# Fitting a minibinder to a tyrosinase copper-binding domain-containing protein

A phenylalanine, accompanied by methionines and bordered by charged side chains, marks this largely helical site. The target is a tyrosinase copper-binding domain-containing protein from Alphaproteobacteria, and the binder has 64 residues in three helices. All structures and outcomes here are computed predictions, untested by experiment.

Target sequence: MKSQETGWLGNMLGWGQRRQMQTCEVLYASAVEMARDPAFFADHGVADNVDGRFDALALVVSLVMRRLNSCGDAGAALSQELFDTMFADMDLSLREMGAGDIGVAKRVRVMAEAFMGRLDAYTAALDDADRKALAAALERNLLRGEETASEGLIDFVFRLERRIAALGDDLLLSGRLTQ

Starting binder: NEAEVILEMFGVYLIFKNGSYTKEDREILVKKYEKFKEFLEKTEATEYDKAVLEKIKEEIEKLK

Computed backbone of the complex, before any changes:
Amino acid sequence: MKSQETGWLGNMLGWGQRRQMQTCEVLYASAVEMARDPAFFADHGVADNVDGRFDALALVVSLVMRRLNSCGDAGAALSQELFDTMFADMDLSLREMGAGDIGVAKRVRVMAEAFMGRLDAYTAALDDADRKALAAALERNLLRGEETASEGLIDFVFRLERRIAALGDDLLLSGRLTQ
Amino acid sequence: NEAEVILEMFGVYLIFKNGSYTKEDREILVKKYEKFKEFLEKTEATEYDKAVLEKIKEEIEKLK
């Protein structure tokens, strides 16, 4: 292993692995930007506070994961990476504060189950184009039972879904959510 | 239920990391801190939960 320098350079040149992780990070950043669309808050009754902002982000990430899961094995892998990216920075920061690995793994599983519940509800409604089911999912998960889902909000979410569905597989798998 | 509260708690933390909160959020964050603290007292809080709760408290103080 005289190539310790090569192995060490491989770690430094892990820019390629960073670029793959940055693909899902670029995708996540695009989802964050999409979730900041003022229409959520100004037009469609999503609370413009920490709750509404998280719920809008969770919705957009759910829509992107749904689309990725339709792209075969590569899409499913990137979907998992996107989910992990959403929570990875939190995990690292908490470990730096002294949180133990035992607590982290347990909580990640619980959060994953809760998030997947939202994804499943949105997916079922969107797969059937069921406006009533989508309204119920939005009322529960985006509006936290404080507002009814307006027809405008429902239409807005279908438009977001159509924008994401219209992305070519290659574009999506490169981490892009726009034209 | 328990899973939804846990997701809510870590969702608050995620929004701190994204920089998507303002001084106008402070009052709701204080209420959430008390809700999460009470929730964790009724359950078996992990060291992870305690670290998240402390971080939320720290961020609330920054908003003064």

Binder helix 1 lies across that phenylalanine, target F54. Helix 2 meets target V50 and D51, while helix 3 reaches target M97 and R107. Below, target residues are labelled as such; all others are the binder's. Each variant is made from and compared with the working design, the best so far, and only improvements carry forward.

## The hydrophobic face

In the model, do F10I and G11L tighten or loosen the complex?

Prediction: They loosen it greatly, leaving no reliable pose. F10 originally rests against target M90, R107 and M111, and G11 grazes target F54. Losing the ring, crowding the glycine's space, or both could spoil the fit.

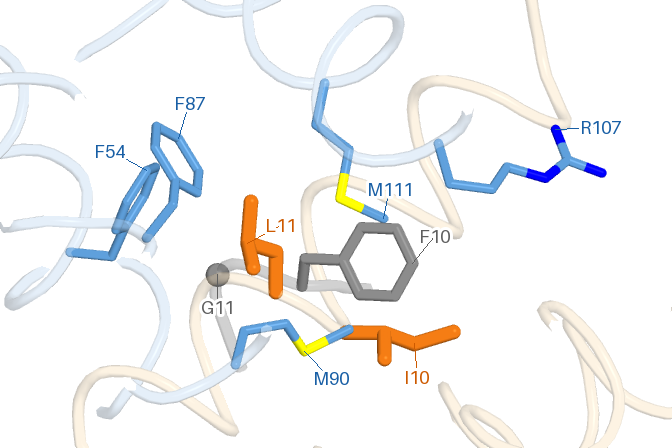
F10I and G11L near target F54, M90 and M111, with old side chains gray, new ones orange and target residues blue. These views use one predicted model apiece and draw its polar contacts as dashes; the discussion ignores those that don't recur across predictions.

What happens to predicted affinity when F10W and L29V are introduced?

Prediction: It holds about steady. W10 keeps target M90 and M111 and trades target R107 for target F87 and V108. The shorter V29 in helix 2 nearly loses target V50, while E2 gains a salt bridge to target R107. Gains and losses may cancel.

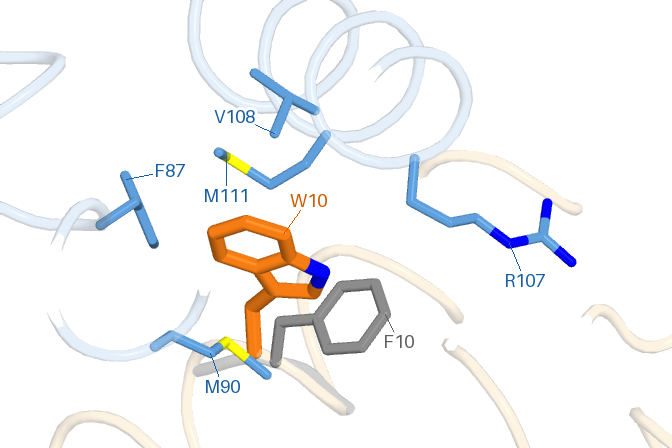
F10W among target F87, M90, V108 and M111.

Do L29M and Y48L impair modelled binding?

Prediction: Yes, binding is impaired. M29 still meets target V50, but in helix 3, L48 retains only target V104, where tyrosine also covers target L94, G103 and R107. The smaller footprint is a plausible cause.

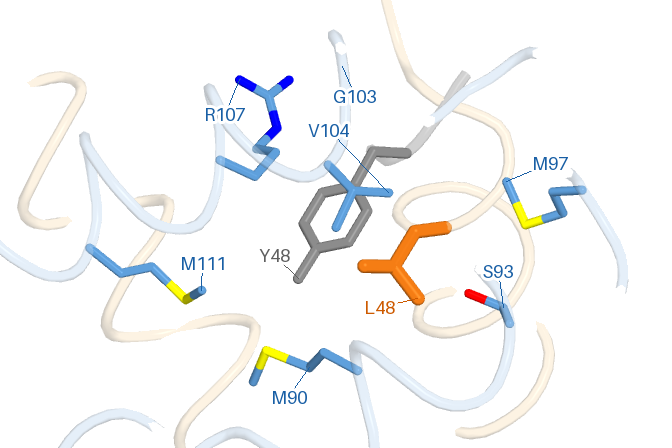
Y48L beside target G103, V104 and R107.

## Helix 1 and the adjoining loop

What is the expected outcome of A3L, I15M and N18R?

Prediction: Binding is likely comparable to the working design's. Position 3 stays peripheral, and M15 preserves isoleucine's contacts with target V50, R53 and F54. R18 gives up hydrogen bonds to target Y28 and R36, instead lying against target Y28 and V32 with its positive charge near target R36. The new packing may offset the polar losses.

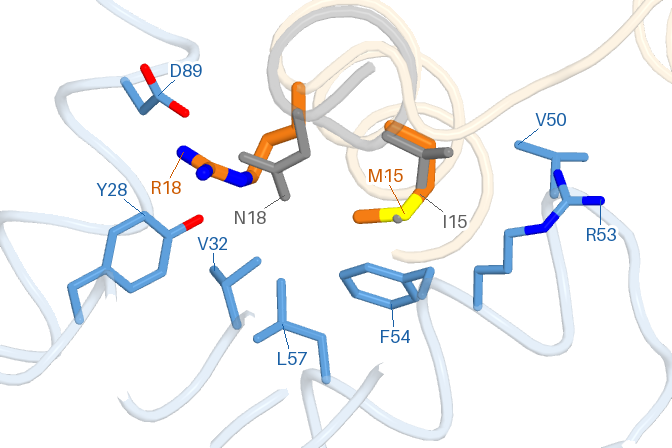
I15M and N18R near target Y28, V32, V50 and F54.

Is the variant with I6T and Y13K predicted to bind less well?

Prediction: Yes, far less well, and its placement is uncertain. In the working design, I6 touches target R107 and V110, and Y13 touches target M90 and S93. A small polar residue and a charged one probably cover this partly greasy surface poorly.

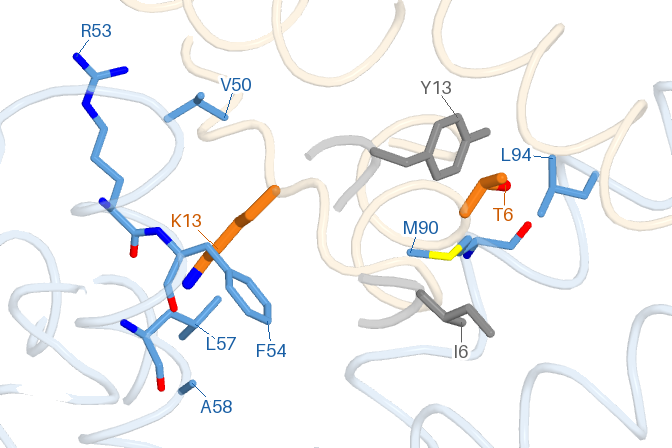
I6T and Y13K, laid onto the earlier design's pose, with target F54, M90 and L94.

What do I15K and K17A do to computed affinity?

Prediction: They reduce it sharply. K15 loses isoleucine's hold on target V50, R53 and F54. A17 forfeits a salt bridge to target D89 and a hydrogen bond to target S93. Its backbone bonds to target R36 instead, and S20 loses its hydrogen bonds, suggesting that the binder shifts.

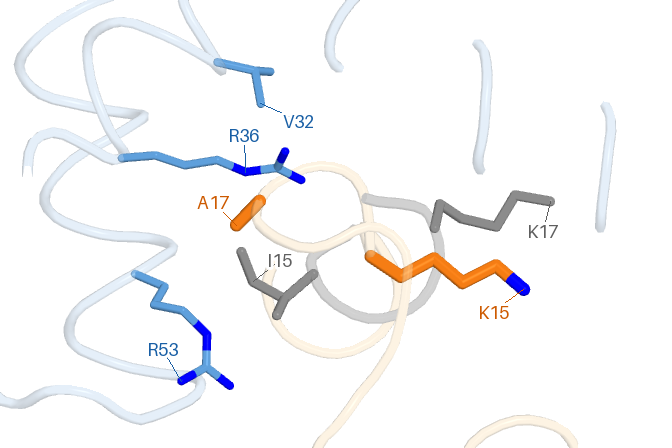
I15K and K17A near target V32, R36 and R53, with the old binder laid onto the new pose.

Do E8R, F10M and S20G tighten or loosen the modelled complex?

Prediction: They loosen it severely, and no dependable pose emerges. Together they remove E8's salt bridge to target R144, the ring against target M90 and M111, and the serine that hydrogen-bonds to target R36. Any of these losses could matter.

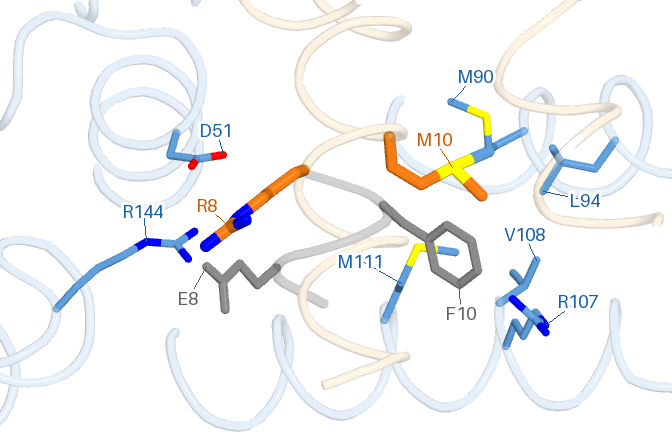
E8R and F10M with target D51, M90, M111 and R144.

What happens to expected affinity with I15M and S20Y?

Prediction: It rises, and this becomes the working design. M15 again preserves the contacts with target V50, R53 and F54. In the loop, Y20 replaces serine's hydrogen bonds to target R36 and R53 with packing against both. Aromatic rings sit well against arginines, which may explain the gain, though neither substitution is tested alone.

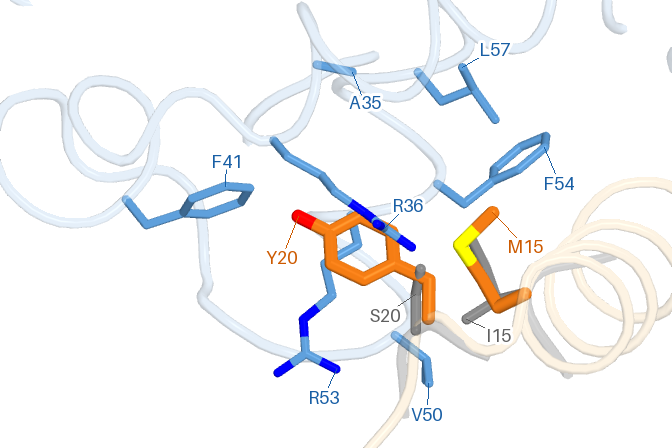
I15M and S20Y near target R36, V50, R53 and F54.

## The flanks of the interface

Do Y20L and A51I impair predicted binding?

Prediction: No, they improve it, and both carry forward. L20 leans on target R36 and makes a backbone hydrogen bond to target R53. In helix 3, I51 meets target M97 as alanine does, but may bury more of that hydrophobic side chain.

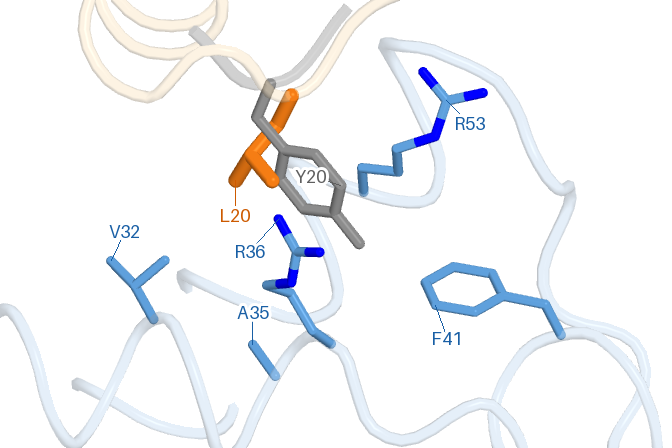
Y20L beside target R36 and R53.

What binding outcome is expected from K32M, T46S and D49E?

Prediction: Binding is likely much impaired, with no trustworthy pose. In the working design, K32 pairs with target D51, T46 touches target G103, and D49 pairs with target R107. Methionine cannot form a salt bridge, while the other substitutions alter side-chain size, so several causes are possible.

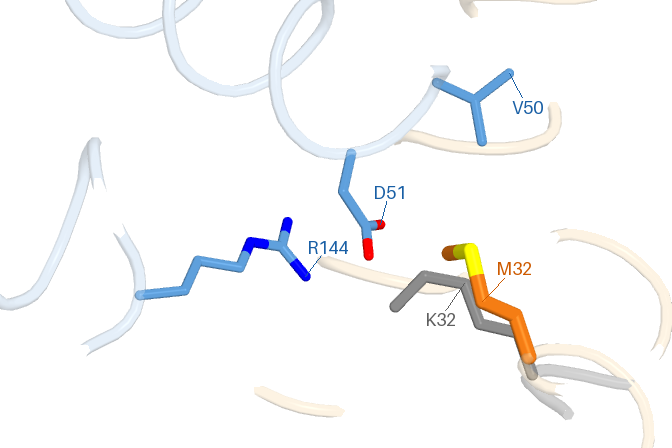
K32M near target V50, D51 and R144.

Does the variant with E4R and L14M bind less well in the model?

Prediction: Yes, less well. R4 replaces a salt bridge to target R140 with a hydrogen bond to its backbone, bringing like charges together. M14 keeps target M86 but loses target F54. Either repulsion or poorer packing could weaken helix 1's grip.

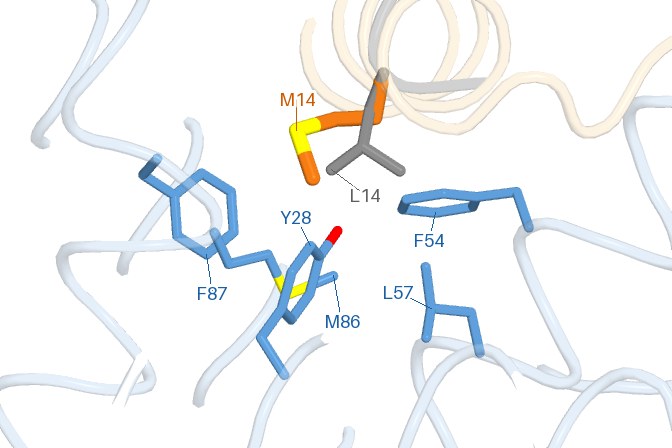
L14M among target F54, L57 and M86.

What do K32M and D49E alone do to predicted affinity?

Prediction: They reduce it greatly, again without a reliable pose, so the earlier failure does not require T46S. Losing the bridge to target D51, lengthening the acid facing target R107, or both may be responsible.

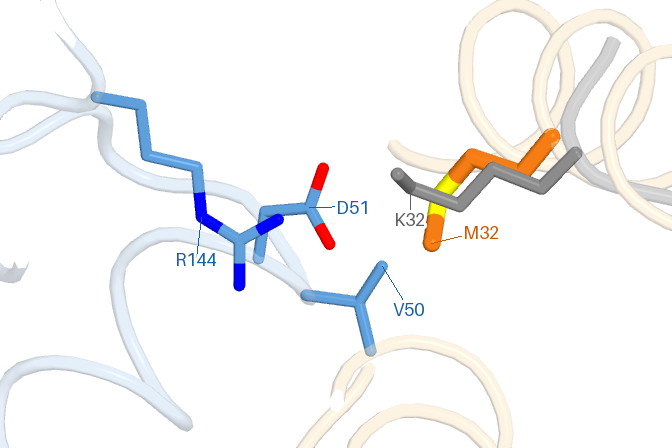
K32M with target V50, D51 and R144.

## Around helix 3

In the model, do E2W, A45W and Y48H tighten or loosen the complex?

Prediction: They loosen it. E2 and A45 only brush target R107; W2 reaches target V110, but W45 finds no lasting partner. H48 contacts target L94 and R107, giving up tyrosine's current packing with target M90 and backbone hydrogen bond to target D101. D49 also loses packing with target R107, so helix 3 may sit less well.

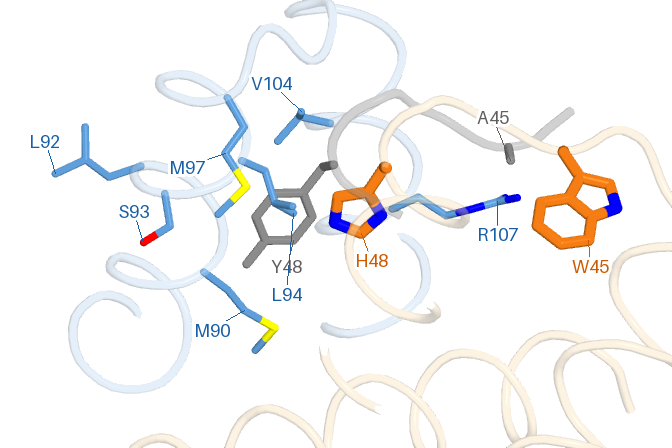
Y48H and A45W near target M90, L94 and R107.

What happens to computed affinity with K17A, L29I and Y48R?

Prediction: It falls steeply. A17 loses the salt bridge to target D89, and I29 scarcely reaches target V50. R48 lies against target M90 and L94 without the bond to target D101, and F10 loses target R107. These scattered losses probably add up.

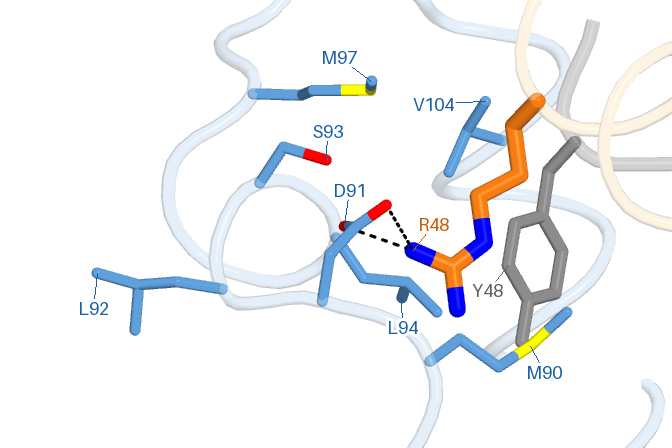
Y48R beside target M90, L94 and V104.

Do E4W, E47D and I51L impair modelled binding?

Prediction: Yes, they do. W4 rests on target R118 at the cost of the bridge to target R140. The shorter D47 loses packing and a backbone hydrogen bond with target D101, and L51 leaves target M97 for target G98 and A99. The new contacts apparently fail to compensate.

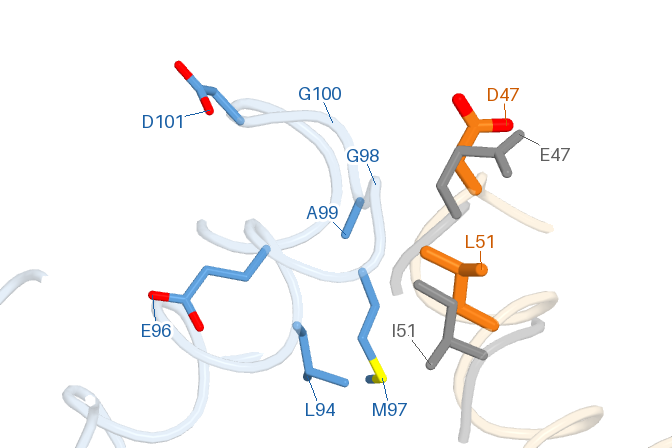
E47D and I51L near target M97, G98, A99 and D101.

## The arginines beside helix 1

What is the expected outcome of E8D, F16I and L20Y?

Prediction: Binding is likely improved, and all three are kept. D8 remains near the like-charged target D51 but forms a salt bridge to target R144, which E8 lacks in the working design. Position 16 has no stable target contact before or after. Y20 again lies against target R36 and R53, while N18 loses target Y28. The bridge may help; tyrosine's share is unclear, since swaps in both directions at position 20 accompany gains.

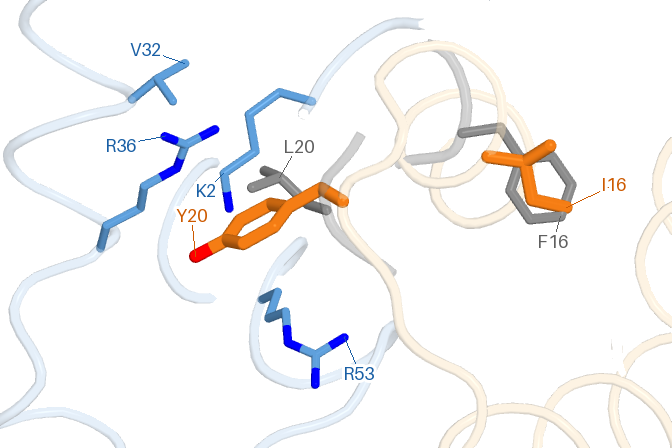
L20Y and F16I with target V32, R36 and R53.

## The whole interface

The best design carries E8D, I15M, F16I, S20Y and A51I. It is predicted to bind far better than the start, with a confidently modelled interface.

Final binder: NEAEVILDMFGVYLMIKNGYYTKEDREILVKKYEKFKEFLEKTEATEYDKIVLEKIKEEIEKLK

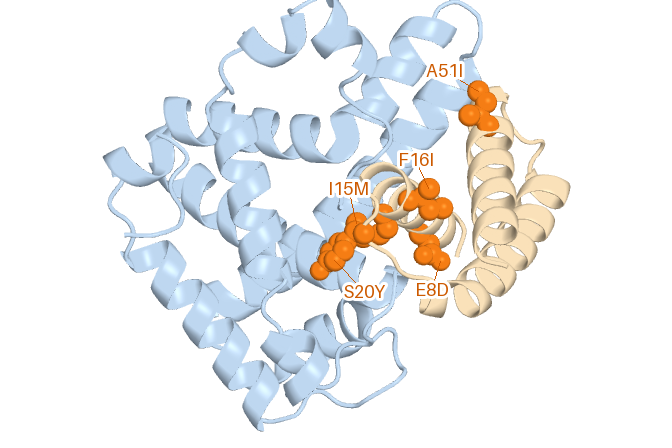
The final complex, target pale blue and binder pale orange, with side chains that differ from the start as orange spheres.

The predictions favor a hydrophobic helix 1 face: I6, L7, an aromatic at 10, L14, and methionine or isoleucine at 15, covering target F54, M86, M90 and M111. They also favor tyrosine or leucine at 20 against target R36, tyrosine at 48, and isoleucine at 51 against target M97.

Around that core, the preferred design matches charges: acids at 4, 8, 25 and 49 face target R140, R144, R53 and R107, and lysines at 17 and 32 face target D89 and D51. Because substitutions come in groups, these assignments remain inferences. The predictions argue against putting charge on the hydrophobic face, removing the rings at 10 or 48, crowding G11, or breaking the surrounding salt bridges.